# A nanobody against the exodeoxyribonuclease VII small subunit

The target was the exodeoxyribonuclease VII small subunit from Allobaculum.

Target sequence: MVQKTTAIPAPLDAQGQPMSFQKAMKRLEEIVNQLNDPNLDLETALVLYKEGLQISQFCSQQLDQFQMEMNQLSAQANRGDVHEA

Starting nanobody, numbered sequentially along the chain: EVQLQASGGGLVQAGGSLRLSCAASRSISGLYFLGWYRQAPGKQRELVASIRIGSPPNYPDSVKGRFAISRDNAENTVYLQMNSLKPEDTAVYYCNTADPSFREFWGQGTQVTVSS

All structures and outcomes here are model predictions, and none has been checked by experiment.

## Across the CDR loops

Carrying Y32A in CDR1, the binder was predicted to engage the target more weakly than the starting design did. Tyr32 had hydrogen-bonded to the backbone of the target's Leu12 and rested against its Glu51. Alanine has neither the hydroxyl nor the reach, which may be why the variant could not be placed reliably.

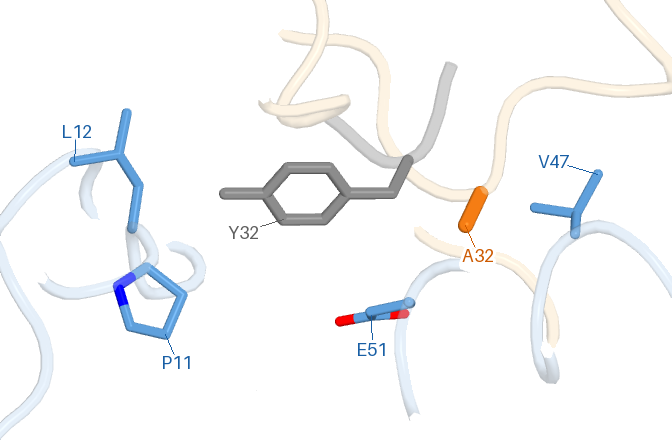
Y32A near target Pro11, Leu12, Val47 and Glu51, with the old side chain gray, the new one orange and target residues blue. Throughout, dashed lines are the polar contacts of just the one model drawn; the text goes by what most predictions agree on, which may be fewer bonds.

In this model, I53H in CDR2 appeared to leave the binder worse at binding. Ile53 had nestled against the target's Thr44, Val47 and Leu48, while its backbone hydrogen-bonded to Arg27. No trustworthy binding arrangement emerged with histidine, whose polar ring probably suited this largely hydrophobic patch poorly.

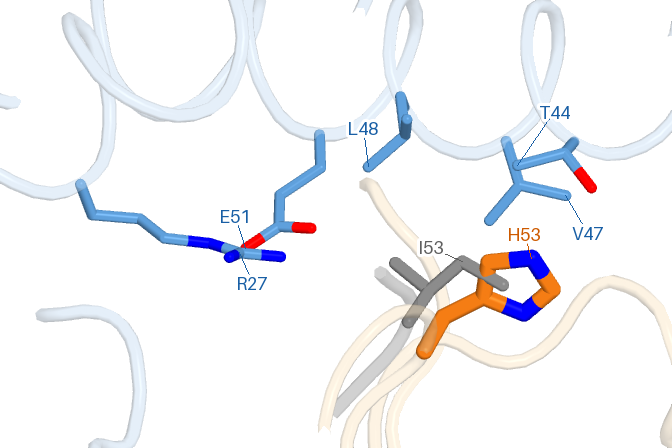
I53H near target Arg27, Thr44, Val47 and Leu48.

Binding was evaluated for N58Y in CDR2, which helped in the prediction. Asn58 had touched the target's Ala14 and hydrogen-bonded to its backbone. Tyrosine gave up that bond but lay against both Ala14 and Gln15, suggesting that covering this target loop was worth more. The variant became the running best.

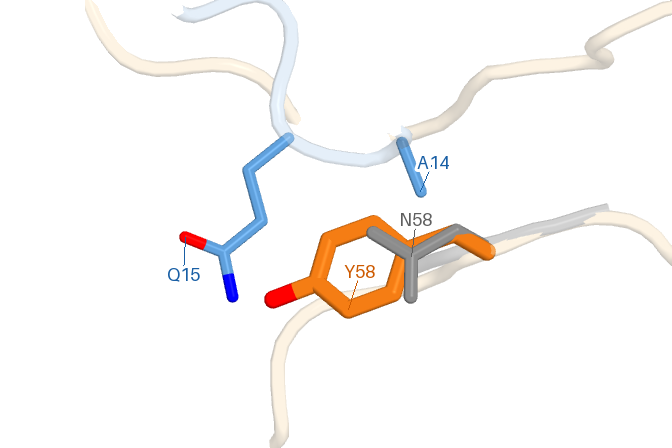
N58Y beside target Ala14 and Gln15.

Think of S101Q in CDR3 as a neutral swap for predicted binding. Serine and glutamine alike only grazed the target's Pro9 and Gln54, so the longer side chain apparently found nothing useful. Ser101 stayed.

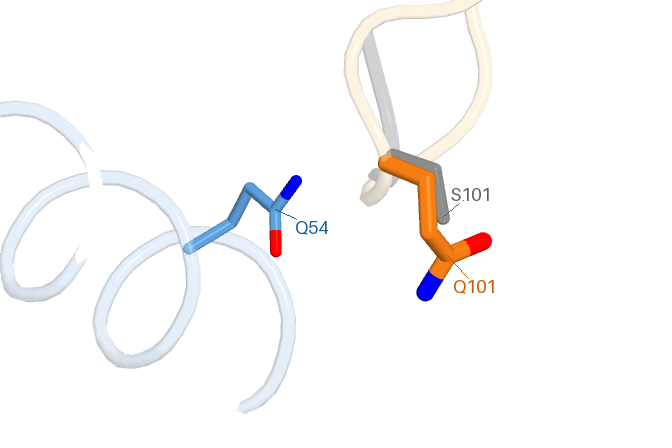
S101Q beside target Gln54.

G54S in the binder's CDR2 weakened computed binding. The backbone of Gly54 had hydrogen-bonded to the target's Gln34, and with serine the complex became uncertain. Glycine allows tight turns and close approaches, and even a small side chain may have disturbed one of these.

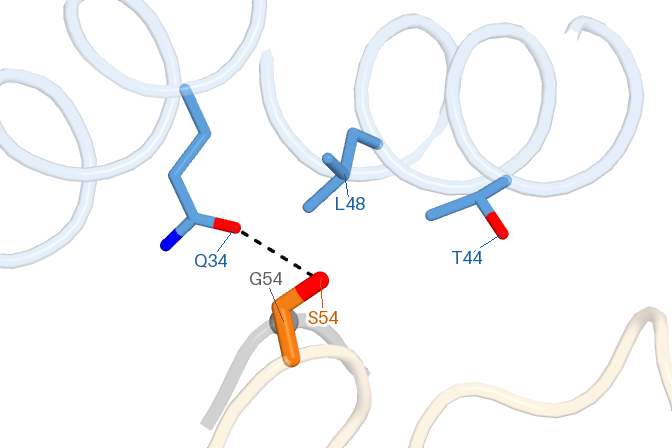
G54S near target Gln34, Thr44 and Leu48.

## CDR1 and CDR2 at the target's loop and helices

Carrying Y32K and I53Y, the binder formed a far weaker predicted interaction than the running best, with no dependable placement. Lysine replaced the ring that had spanned the target's Leu12 and Glu51, while tyrosine brought bulk to the patch around Leu48. Either could have been responsible.

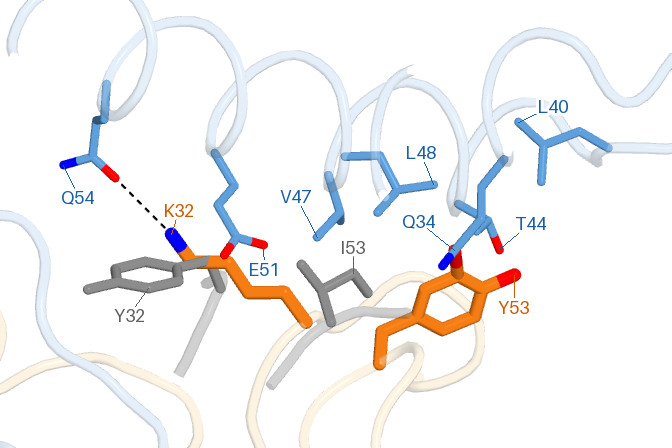
Y32K and I53Y near target Thr44, Val47, Leu48 and Glu51.

In this model, Y58K appeared to make the binder much worse at binding, and the complex was left unresolved. A flexible, charged chain was probably a poor substitute for the flat ring against the target's Ala14 and Gln15. Together with the asparagine comparison, this suggested that length alone was not enough here.

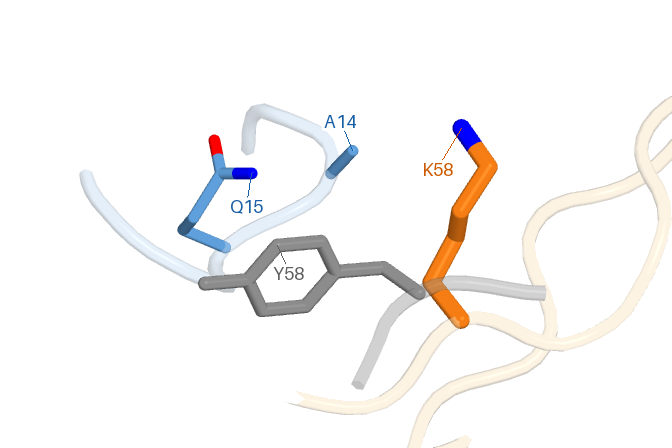
Y58K beside target Ala14 and Gln15.

Binding was evaluated for S29E with Y32R, which together hurt it badly in the prediction. The binder's Ser29 had hydrogen-bonded to the target's Glu43, so glutamate risked repulsion there. Arginine might have paired with the target's Glu51, but Lys50 was also nearby. With no credible complex to inspect, the two effects could not be separated.

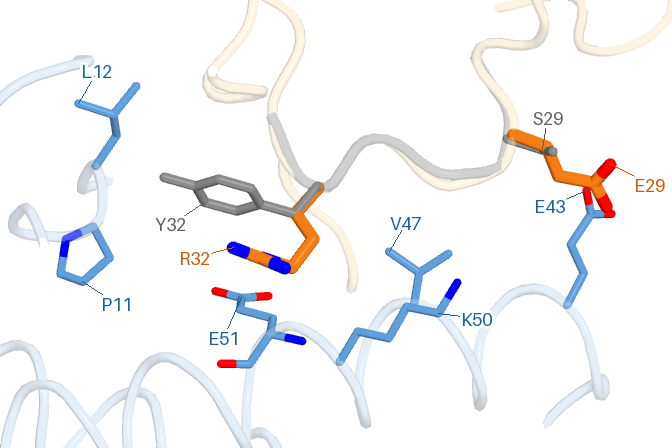
S29E and Y32R, laid onto the earlier design's pose, near target Leu12, Glu43, Lys50 and Glu51.

Think of G30E with Y32V as a large upgrade to predicted binding. Glu30, like the glycine before it, only brushed the target's Val47. Val32 kept the contact with Glu51 but lost the hydrogen bond to Leu12, while the binder's Tyr58 gained one to the target's Gln15. These contacts hardly explained so large a gain, and this variant could not divide the credit. Both swaps entered the running best.

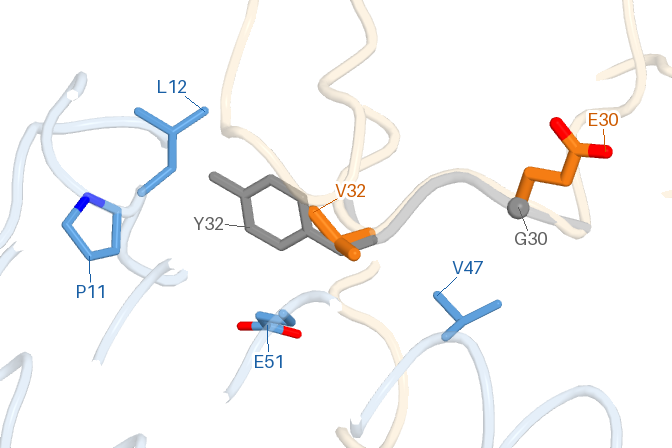
G30E and Y32V near target Pro11, Leu12, Val47 and Glu51.

## The surface around target Leu12, Leu48 and Glu51

R52K in the binder's CDR2 reduced modelled binding. Arg52 had lain against the target's Asp13 and Ala14, close to the like charge of Arg27. Lysine kept these neighbours, touched Arg27, and added a salt bridge to Glu51 and a hydrogen bond to the Leu12 backbone. Elsewhere, the binder's Phe33 lost contact with Leu12 and its Tyr58 lost the bond to Gln15. Attractive new contacts evidently did not guarantee a net gain, and Arg52 stayed.

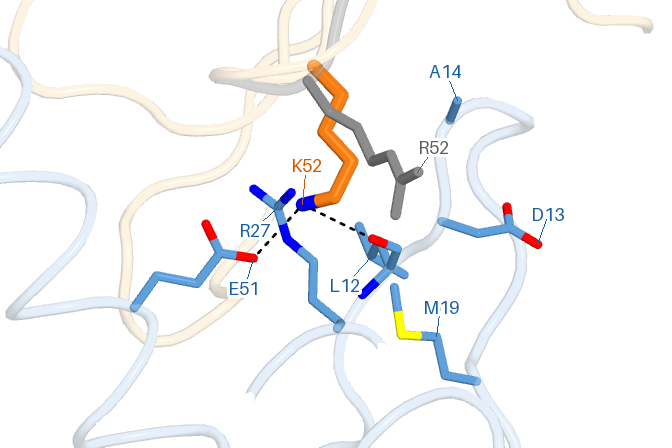
R52K among target Leu12, Asp13, Ala14, Arg27 and Glu51.

Carrying I53L, the binder was predicted to hold the target more strongly than the running best did. Leucine kept the backbone bond to the target's Arg27 and the contact with Leu48, but let go of Thr44 and Val47. The binder's Arg52 now formed a salt bridge with Glu51 and a hydrogen bond to the Leu12 backbone. Moving the side-chain branch may have let CDR2 settle differently, outweighing the binder's lost contacts from Phe33 to Leu12, Ser55 to Arg27 and Tyr58 to Gln15. Leu53 was carried forward.

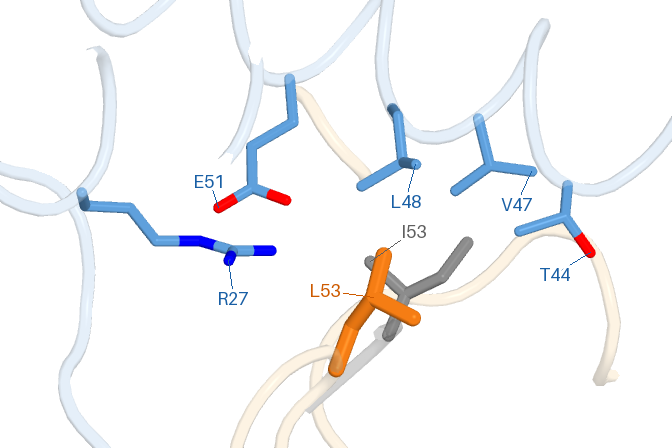
I53L near target Arg27, Thr44, Val47, Leu48 and Glu51.

In this model, the reversion V32Y appeared to leave the binder worse at binding. Tyrosine regained its hydrogen bond to the target's Leu12 backbone and leaned on that residue instead of Glu51. The binder's Phe33 returned to Leu12, while its Phe102 traded Leu12 for Pro9. This swap isolated valine's advantage in the current background. Given the earlier alanine result, a compact branched side chain perhaps filled the space best.

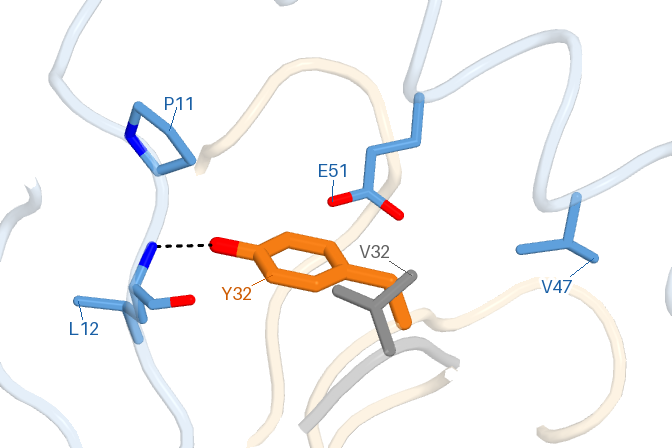
V32Y near target Pro11, Leu12, Val47 and Glu51.

Binding was evaluated for L53Q with S101N, which lowered it in the prediction. Gln53 touched the target's Thr44, Val47 and Leu48, as isoleucine had, while Asn101 only skimmed Gln54. The binder's Phe33 and Ser55 recovered their earlier contacts, but Arg52 lost its bonds to Glu51 and Leu12. This reversal of the leucine arrangement made Gln53 the likelier cause, though it was not tested alone.

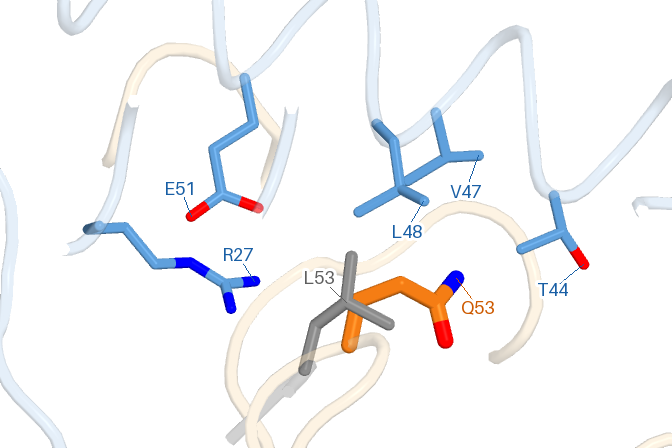
L53Q near target Arg27, Thr44, Val47, Leu48 and Glu51.

Think of V32Y with S101Q as a downgrade to computed binding. Tyr32 again moved the contact from the target's Glu51 to Leu12, with the same shifts at the binder's Phe33 and Phe102. The backbone of Gln101 gained a hydrogen bond to the target's Gln54, yet the pair fared much like V32Y alone. The running best was unchanged.

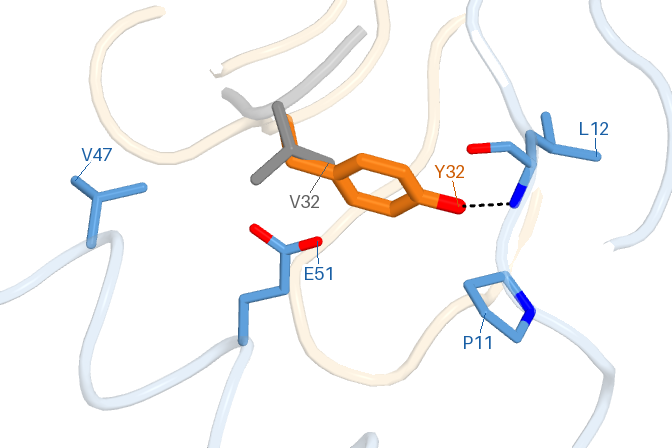
V32Y near target Pro11, Leu12, Val47 and Glu51.

## CDR3 and the neighbouring loops

E104M in the binder's CDR3 weakened predicted binding. Both glutamate and methionine rested against the target's Leu12, so the contacts did not explain the loss. Offering that leucine a more hydrophobic partner was not enough.

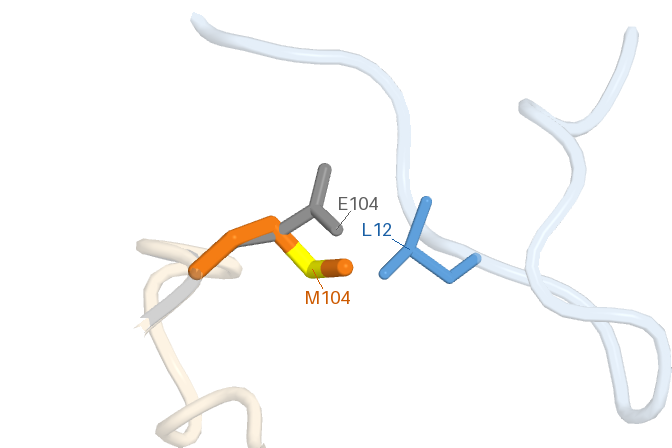
E104M beside target Leu12.

Carrying P100V, the binder formed a modelled interaction that roughly matched that of the running best. Pro100 had touched the target's Lys50 and Glu51, whereas valine touched only Lys50, presumably an adequate nonpolar replacement. The binder's Phe33 and Phe102 shifted just as they had with V32Y, suggesting those shifts were not costly in themselves. Pro100 was retained.

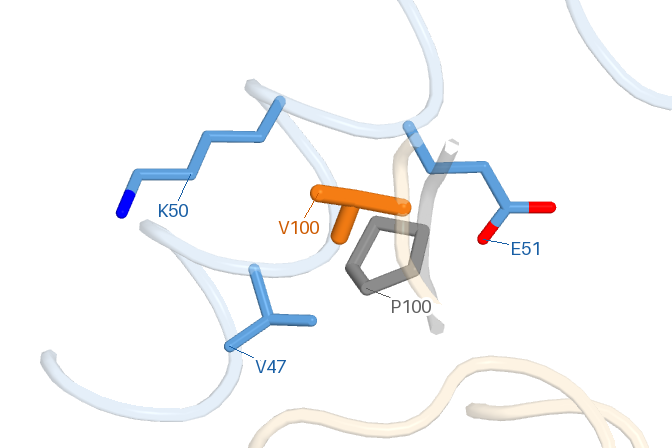
P100V near target Val47, Lys50 and Glu51.

In this model, L53R with F102T appeared to leave the binder far worse at binding, without a convincing position on the target. Phe102 had nestled among the target's Pro11, Leu12, Glu51, Gln54 and Ile55, a space threonine could hardly fill. Arg53 brought positive charge to a hydrophobic patch near the target's Arg27. Either swap, or both, could account for the loss.

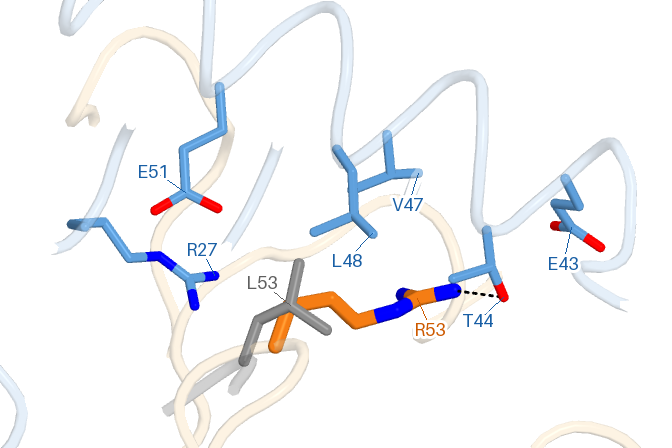
L53R near target Arg27, Thr44, Val47, Leu48 and Glu51.

Binding was evaluated for S50P with L53Q, which sharply reduced it in the prediction and left the placement in doubt. The binder's Ser50 had hydrogen-bonded to the backbone of the target's Ala14. Proline cannot donate such a bond and can distort a strand. Since an earlier Gln53 variant had still formed a defined complex, Pro50 probably added to the damage.

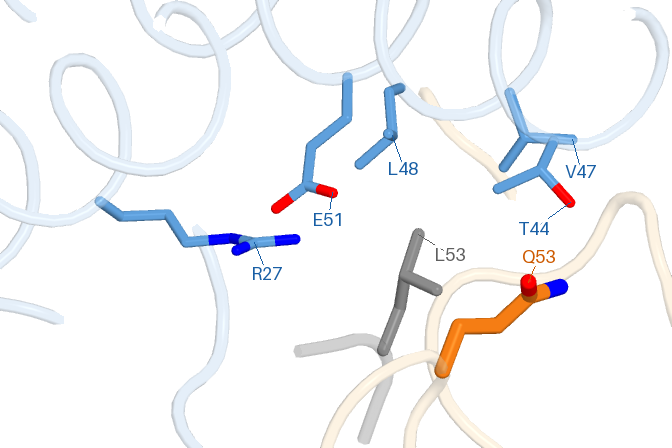
L53Q, laid onto the earlier design's pose, near target Arg27, Thr44, Val47 and Leu48.

Think of V32Y with L53T as a large downgrade to predicted binding. Tyr32 bonded to the target's Leu12 backbone and touched Glu51, while Thr53 met Thr44, Val47 and Leu48. The binder's Phe33 and Ser55 regained their old contacts and Phe102 traded Leu12 for Pro9, but Arg52 lost its bonds to Glu51 and Leu12. The drop exceeded that of V32Y alone, suggesting a further cost from the smaller, more polar threonine.

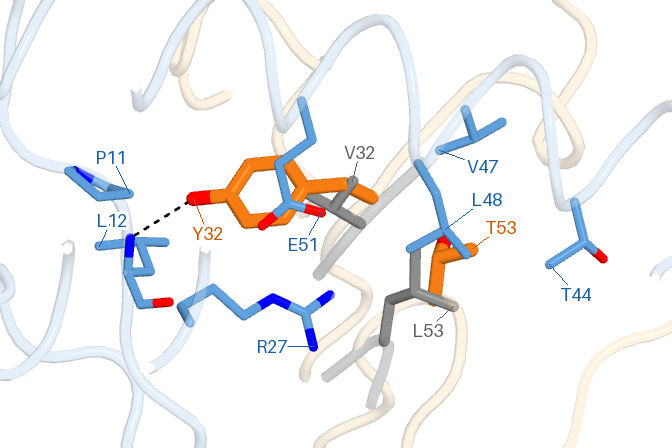
V32Y and L53T near target Leu12, Arg27, Val47, Leu48 and Glu51.

## The interface as a whole

The best design overall carried G30E, Y32V, I53L and N58Y. It was predicted to bind far better than the start, with moderate confidence in the modelled interface.

Final sequence: EVQLQASGGGLVQAGGSLRLSCAASRSISELVFLGWYRQAPGKQRELVASIRLGSPPYYPDSVKGRFAISRDNAENTVYLQMNSLKPEDTAVYYCNTADPSFREFWGQGTQVTVSS

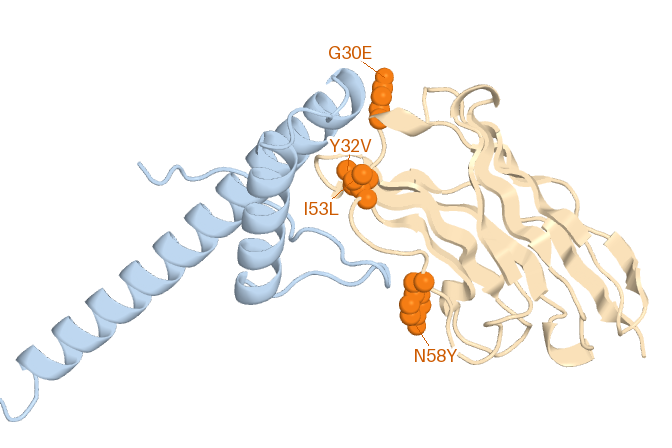
The final complex, with the target pale blue, the binder pale orange and side chains that differ from the start as orange spheres.

The predictions favor a binder that spans the target's loop from Pro11 to Gly16 and the helical surface around Leu48 and Glu51. Along the loop, they favor an aromatic ring at binder position 58 against Gln15, with Ser50 bonding to the Ala14 backbone. Arginine is preferred over lysine at 52, where it links the target's Leu12 and Glu51.

On the helices, they favor leucine at binder position 53 against Leu48, glycine at 54, and valine at 32 against Glu51. Glu30 arrived with that valine, and its own value is unknown. In CDR3, Phe102 fills the space between loop and helix, although it was never swapped alone. Glutamate is preferred over methionine at 104, while position 100 tolerates valine and 101 tolerates glutamine.

The predictions argue against alanine at 32, histidine at 53, serine at 54 and lysine at 58. Paired swaps also caution, less directly, against positive charge at 32, glutamate at 29, proline at 50, threonine at 102, and polar or bulky residues at 53. Overall, they favor a well-fitting side chain over one that merely adds a hydrogen bond.